# Nanobody replacements against a Bacillus subtilis lipoyl-binding domain

The target was the lipoyl-binding domain of the lipoamide acyltransferase component of the Bacillus subtilis branched-chain alpha-keto acid dehydrogenase complex.

Target sequence: IEQMTMPQLGESVTEGTISKWLVAPGDKVNKYDPIAEVMTDKVNAEVPSSFTGTITELVGEEGQTLQVGEMICKIE

Starting nanobody, numbered sequentially rather than by an antibody scheme: QVQLVESGGGSVQAGGSLRLSCAASGVTLSNYDVGWFRQAPGKQREFVAAIDSSDGSLYYADSVKGRFTITRDNAKNTMYLQMDSLKPEDTAVYYCNAPLLEGGSFTDIYWGQGTQVTVSS

Computed backbone of the complex, before any changes:
């Protein structure tokens, strides 16, 4: 089980809000496939998967704000 | 201040070619994975091509494999997407992307503003 974390989506950005999940638990993804839209400063930025695998868990609900470095999902 | 700036988009007939460029400033691209994504009207943004910075491996979406070639020029801090044998379904806004892989996660991600590619039949 590998973890993916909230990335820094710009200079001095310390947090991001999950505006939309593009995947669900059980979904197979390839490396670089978009997995979430994250809002910072009212601009959506997409987060690509860093692994090829199957999503096992999403951490954080749509609308939830997470700090850079907090876990956002698990993949195997 | 980090910026990624795309250029080279335009209109072309089916079967034609275009070369997209993405120039980076404020960041050294050789430390980052580099990639291209695209978004057609009314559709979700999709992966097109990438270079893994750690070993130089190339990744392509199945829909573009054999037709598109991603490269980078570290001396110019620029990535490129050569698009050959273009089809109308390649019509989209193309975005360059530079995510930094650390410890199994992308910890730092930059996106360009996009460049329009239109392929007419």
């Amino acid at each position: 089980i590998e973890q993916m974390t909230m990335p820094q989506l710009g200079e001095s950005v310390t947090e991001g809000t999950i505006s939309k999940w593009l995947v669900a638990p059980g979904d197979k993804v390839n490396k670089y496939d978009p997995i979430a839209e994250v809002m910072t400063d009212k601009v959506n930025a997409e987060v690509p998967s860093s692994f090829t695998g199957t999503i096992t868990e999403l951490v954080g609900e749509e609308g939830q704000t997470l700090q850079v470095g907090e876990m956002i999902c698990k993949i195997e | 201040q980090v910026q990624l700036v795309e250029s080279g988009g335009g209109s072309v007939q089916a079967g034609g070619s275009l070369r997209l460029s993405c120039a980076a400033s404020g960041v050294t691209l050789s430390n980052y994975d580099v990639g291209w994504f695209r978004q057609a009207p009314g559709k979700q943004r999709e992966f097109v091509a990438a270079i893994d910075s750690s070993d130089g491996s190339l990744y392509y979406a199945d829909s573009v494999k054999g037709r598109f070639t991603i490269t980078r020029d570290n001396a110019k801090n620029t990535m490129y997407l050569q698009m050959d044998s273009l089809k109308p379904e390649d019509t989209a806004v193309y975005y360059c992307n530079a995510p930094l892989l650390e410890g199994g996660s992308f910890t730092d991600i930059y996106w360009g503003q996009g460049t329009q590619v239109t392929v007419s039949s």

All structures and binding outcomes here were predicted by computation, and none was measured.

1. The mutant with phenylalanine in place of Asp52, in CDR2, was predicted to bind far worse than the starting nanobody, which served as the first template (the best design so far). Asp52 had formed a salt bridge with target Lys31. The mutant could not be placed reliably on the target, so the cause was uncertain, but a bulky ring may have fitted poorly beside that lysine.

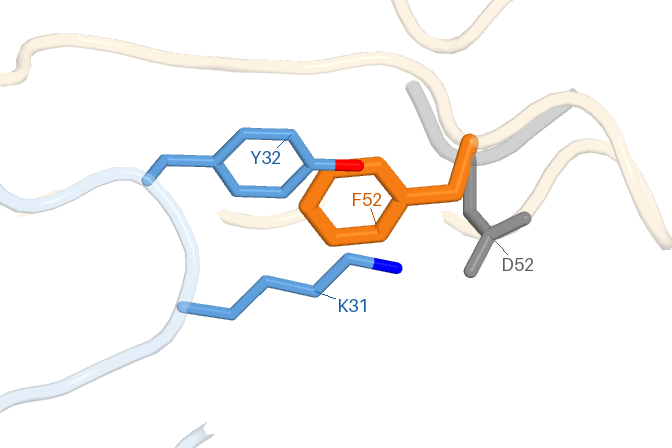
Phenylalanine in place of Asp52, laid onto the template's pose, with the old side chain gray, the new one orange and target Lys31 and Tyr32 blue. Throughout, dashed lines are the polar contacts of just the one model drawn; the description keeps to bonds found in a majority of the models.

2. Taken on its own, threonine in place of Ser105, in CDR3, appeared to favor binding in the prediction. Serine had hydrogen-bonded to the backbone of target Gln3 and Thr5. Threonine kept the Thr5 backbone bond, added one to the Thr5 side chain, and rested against target Met4 and Thr5. Its extra methyl group plausibly added contact surface and helped orient the hydroxyl. This mutant became the template.

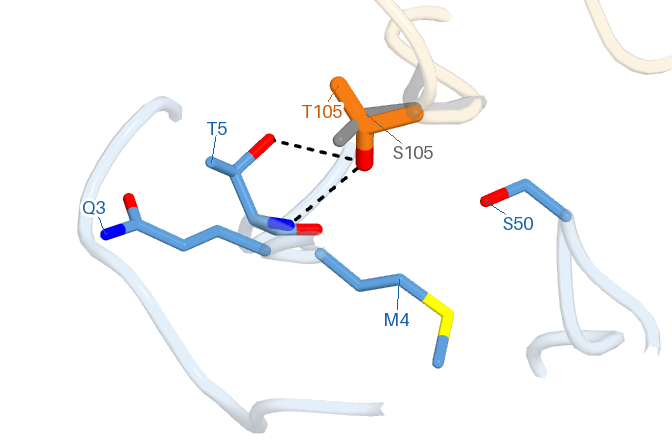
Threonine in place of Ser105, with target Gln3, Met4, Thr5 and Ser50.

3. With asparagine in place of Asp108, in CDR3, binding was expected to be comparable to the template's. Aspartate had only grazed target Pro7 and Gln8, whereas the neutral amide hydrogen-bonded to Gln8. Such a bond may gain little when it merely replaces bonds to water. The replacement was not kept.

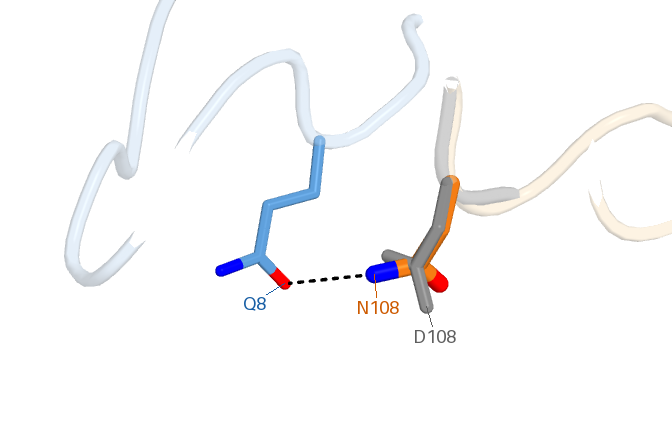
Asparagine in place of Asp108, with target Gln8.

4. The mutant with leucine in place of Phe106, in CDR3, was predicted to bind far worse and was dropped. The ring had lain against target Tyr32, Pro48, Ser49 and Ser50, of which leucine reached only Pro48. The nanobody shifted: its Asp33 lost packing with target Tyr32, and its Phe37 with Tyr32 and Pro34. Binder Gln44 now met target Asn44 and Ala45, while binder Glu46 approached the like-charged target Glu46. The broad, flat ring thus seemed to hold the whole interface in position.

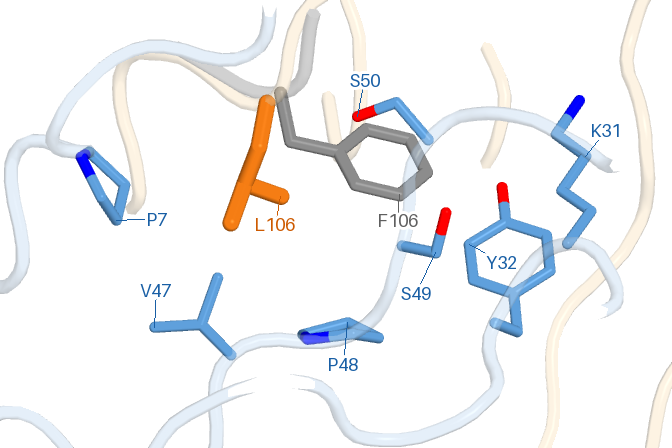
Leucine in place of Phe106, with target residues including Tyr32, Pro48, Ser49 and Ser50.

5. Taken together, methionine in place of Asp33, tyrosine in place of Leu101, asparagine in place of Thr107 and threonine in place of Ile109 appeared to disfavor predicted binding strongly. In CDR1, Asp33 had bonded to target Lys31 and Tyr32. In CDR3, Leu101 had made only slight contact, the backbones of Thr107 and Ile109 had paired with that of target Gln8, and Ile109 had sat against target Pro7, Leu9 and Val47. No dependable complex emerged. The lost charge or the hydroxyl on a nonpolar patch could have contributed, but neither was isolated here. The template stood.

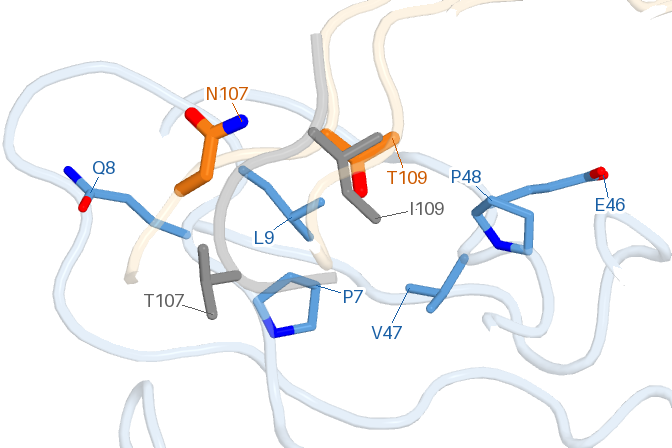
Threonine in place of Ile109 and asparagine in place of Thr107, laid onto the template's pose near target Pro7, Gln8 and Leu9.

6. With serine in place of Asp52, predicted binding was comparable, and the template was retained. The salt bridge to target Lys31 gave way to glancing contact with Lys31 and Tyr32. That bridge therefore looked dispensable, suggesting that phenylalanine had failed here through its bulk or nonpolar character more than through loss of charge.

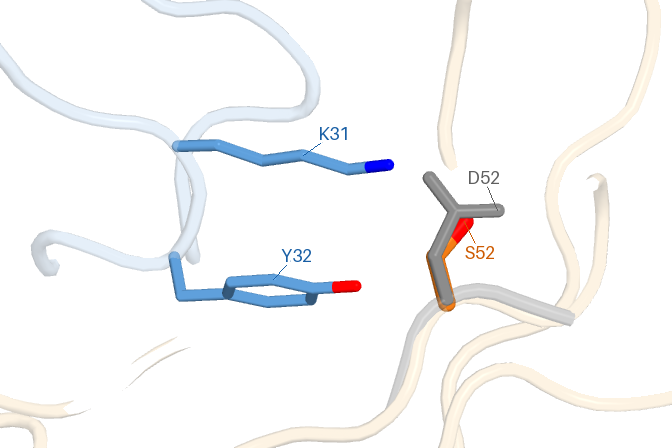
Serine in place of Asp52, with target Lys31 and Tyr32.

7. The mutant with valine in place of Asp33 was predicted to bind far worse and was discarded. Aspartate had formed a salt bridge with target Lys31 and had both hydrogen-bonded to and leaned on target Tyr32. Valine's side chain could supply neither polar interaction, and no convincing bound arrangement was found. Of the binder's acidic residues at Lys31, Asp33 seemed the more important.

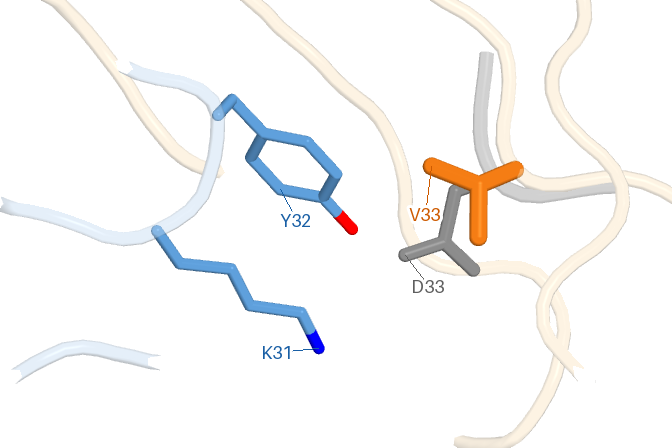
Valine in place of Asp33, with target Lys31 and Tyr32.

8. In combination, tryptophan in place of Asp52, threonine in place of Leu101, tyrosine in place of Gly104 and glutamate in place of Asp108 appeared to weaken modelled binding greatly. Asp52 had paired with target Lys31 and the Gly104 backbone had hydrogen-bonded to target Ser50, while the other two residues were peripheral. The mutant's position on the target was unresolved. A large ring at position 52 recalled the first mutant, although tyrosine could also have disturbed CDR3 where glycine had allowed flexibility. None was carried forward.

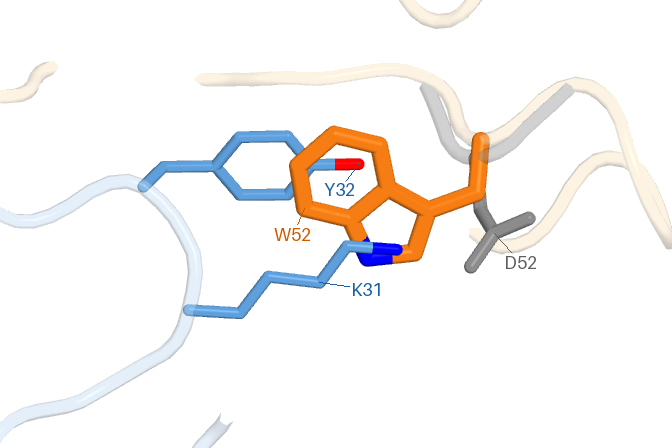
Tryptophan in place of Asp52, laid onto the template's pose beside target Lys31 and Tyr32.

9. With arginine in place of Tyr59, in CDR2, binding was expected to be about equal. Both side chains lay against target Tyr32. Arginine's long chain and flat guanidinium group could presumably stand in for the ring, so this contact did not seem to require an aromatic residue. The template kept tyrosine.

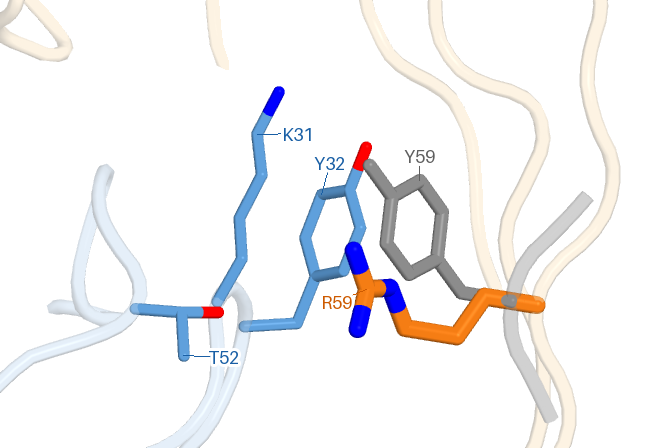
Arginine in place of Tyr59, with target Lys31, Tyr32 and Thr52.

10. The mutant with leucine in place of Ile109 was predicted to bind far worse and was set aside. Leucine preserved the backbone bond with target Gln8 and the contacts with Pro7, Leu9 and Val47, and even reached Pro48. Elsewhere, however, binder Gln44 lost touch with target Leu22, and binder Thr105 lost its bond to the target Thr5 side chain. The local contacts did not explain so large a drop, though moving the side-chain branch away from the backbone may have altered how CDR3 sat.

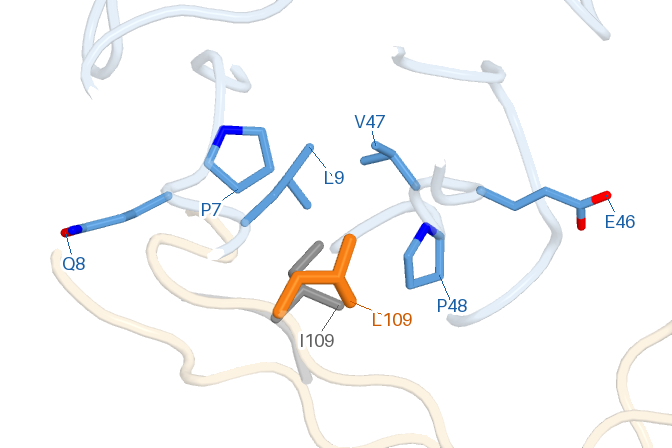
Leucine in place of Ile109, with target residues including Pro7, Leu9, Val47 and Pro48.

11. Taken together, methionine in place of Ile51, arginine in place of Asn97, tyrosine in place of Phe106 and serine in place of Asp108 appeared highly unfavorable to computed binding. Ile51, in CDR2, had just brushed target Tyr32, as Asn97, in CDR3, had brushed Pro48. Only Phe106 had been extensively engaged. Its added hydroxyl or the long arginine might have crowded the surface around target Pro48, but there was no trustworthy complex, and the effects could not be separated. The template was unchanged.

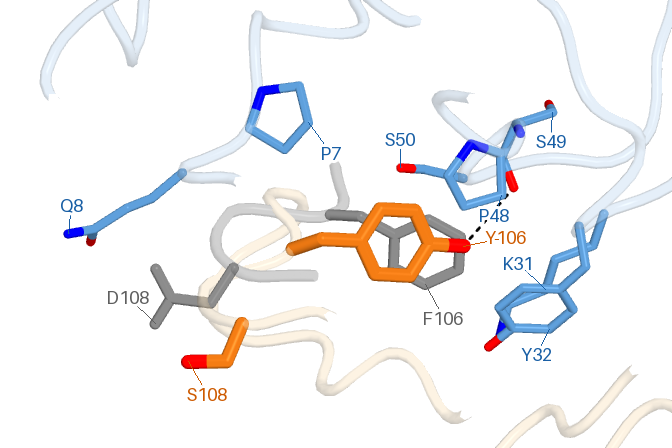
Tyrosine in place of Phe106 and serine in place of Asp108, with target residues including Gln8, Tyr32 and Pro48.

12. With glutamate in place of Asp33, methionine in place of Tyr59, leucine in place of Phe106 and serine in place of Thr107, binding was expected to be far poorer. The first three positions had all touched target Tyr32, and the mutant found no well-defined placement. Leucine at 106 had been very damaging alone and may have sufficed here, leaving open whether glutamate could serve at 33. The template again stood.

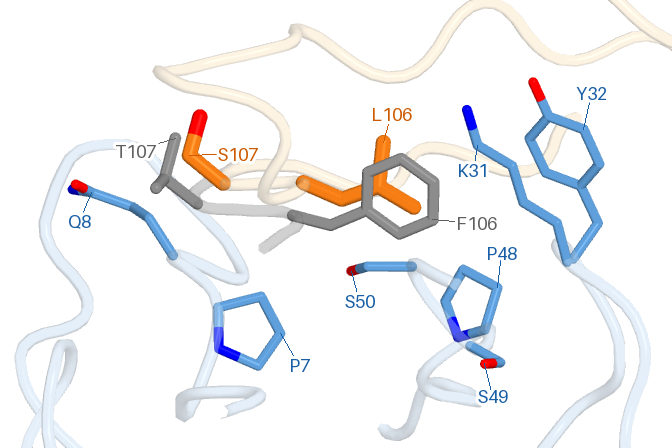
Leucine in place of Phe106 and serine in place of Thr107, with target residues including Gln8, Tyr32 and Pro48.

13. The mutant with glycine in place of Ser53, tyrosine in place of Ser54, alanine in place of Pro99 and valine in place of Ile109 was predicted to bind better. Positions 53 and 54, in CDR2, and 99, in CDR3, had no consistent target contact before or after. Valine kept the backbone bond with target Gln8 and the contacts with Pro7 and Leu9, exchanging Val47 for Pro48, while binder Tyr110 gained contact with target Leu9. Valine branches next to the backbone, as isoleucine does, which may have suited this site, but the other replacements could have helped through loop shape. All four entered the template.

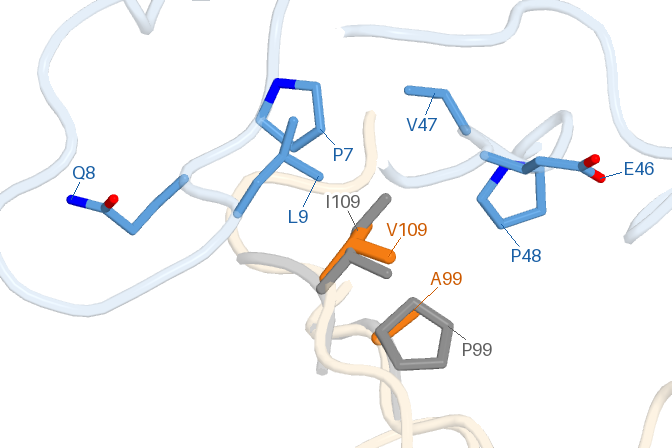
Valine in place of Ile109 and alanine in place of Pro99, with target residues including Pro7, Gln8, Leu9 and Pro48.

14. On its own, glutamine in place of Asp108 appeared to improve predicted binding, and it joined the template. Both residues only skimmed target Pro7 and Gln8, so the contacts did not explain the gain. Removing the charge was at most a partial explanation, since asparagine had made little difference in an earlier template.

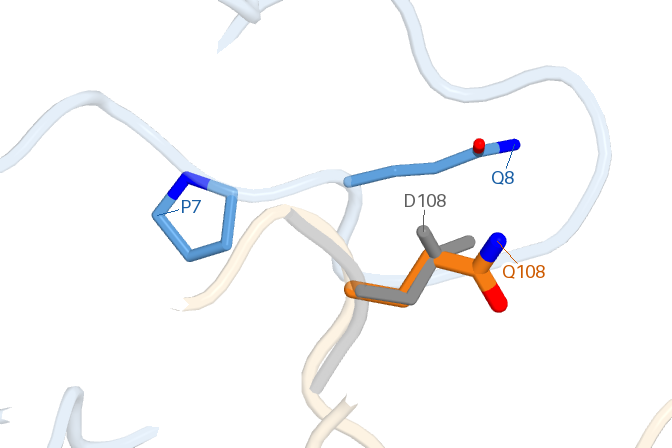
Glutamine in place of Asp108, with target Pro7 and Gln8.

15. With tryptophan in place of Thr107, binding was expected to be far poorer. The backbone hydrogen bond from this position to target Gln8 disappeared, and tryptophan lay against target Val68 instead. Binder Thr105 also lost its bond to the target Thr5 backbone. Accommodating the large ring probably pulled CDR3 out of alignment, so threonine was retained.

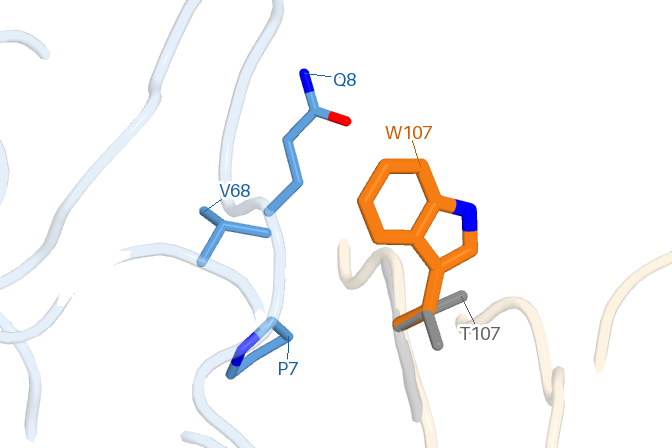
Tryptophan in place of Thr107, with target Pro7, Gln8 and Val68.

16. The mutant with valine in place of Tyr110, in CDR3, was predicted to bind about equally. Tyrosine had covered target Leu9 and Gly10, whereas the shorter valine made no lasting contact, suggesting that this packing contributed little. The replacement was not adopted.

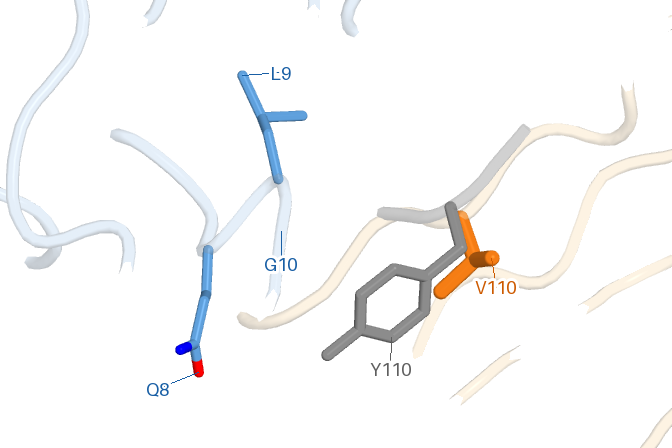
Valine in place of Tyr110, with target Gln8, Leu9 and Gly10.

The best design was mutant 14, which carried Gly53, Tyr54, Ala99, Thr105, Gln108 and Val109. It was predicted to bind far better than the starting nanobody, with a confidently modelled interface.

Final sequence: QVQLVESGGGSVQAGGSLRLSCAASGVTLSNYDVGWFRQAPGKQREFVAAIDGYDGSLYYADSVKGRFTITRDNAKNTMYLQMDSLKPEDTAVYYCNAALLEGGTFTQVYWGQGTQVTVSS

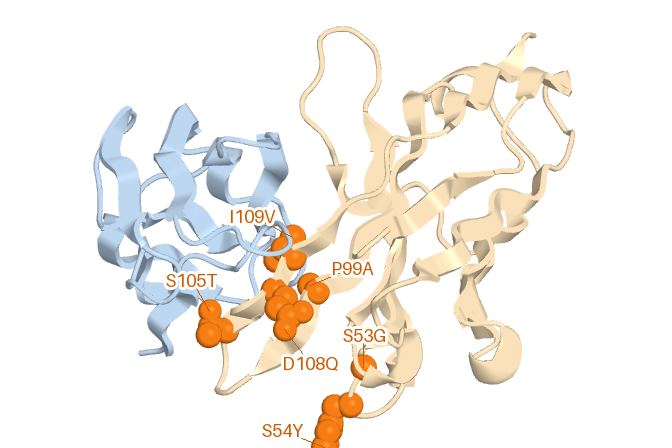
The whole final complex, with the target pale blue, the binder pale orange and side chains that differ from the start as orange spheres.

Overall, the predictions favored a binder with aspartate at 33, facing target Lys31 and Tyr32, and phenylalanine at 106, spanning target Tyr32 and Pro48 to Ser50. They favored threonine at 105 for bonding to target Thr5, and backbone pairing of positions 107 and 109 with target Gln8, with isoleucine or valine at 109 against target Pro7 and Leu9. Glutamine was preferred at 108 for unclear reasons. The binder's framework residues Phe37, Arg45, Phe47 and Trp111 also met the target but were never varied, while serine at 52, arginine at 59 and valine at 110 were tolerated. The predictions argued against large rings at 52 or 107, a nonpolar residue such as valine at 33, and leucine at 106 or 109, however conservative it looked.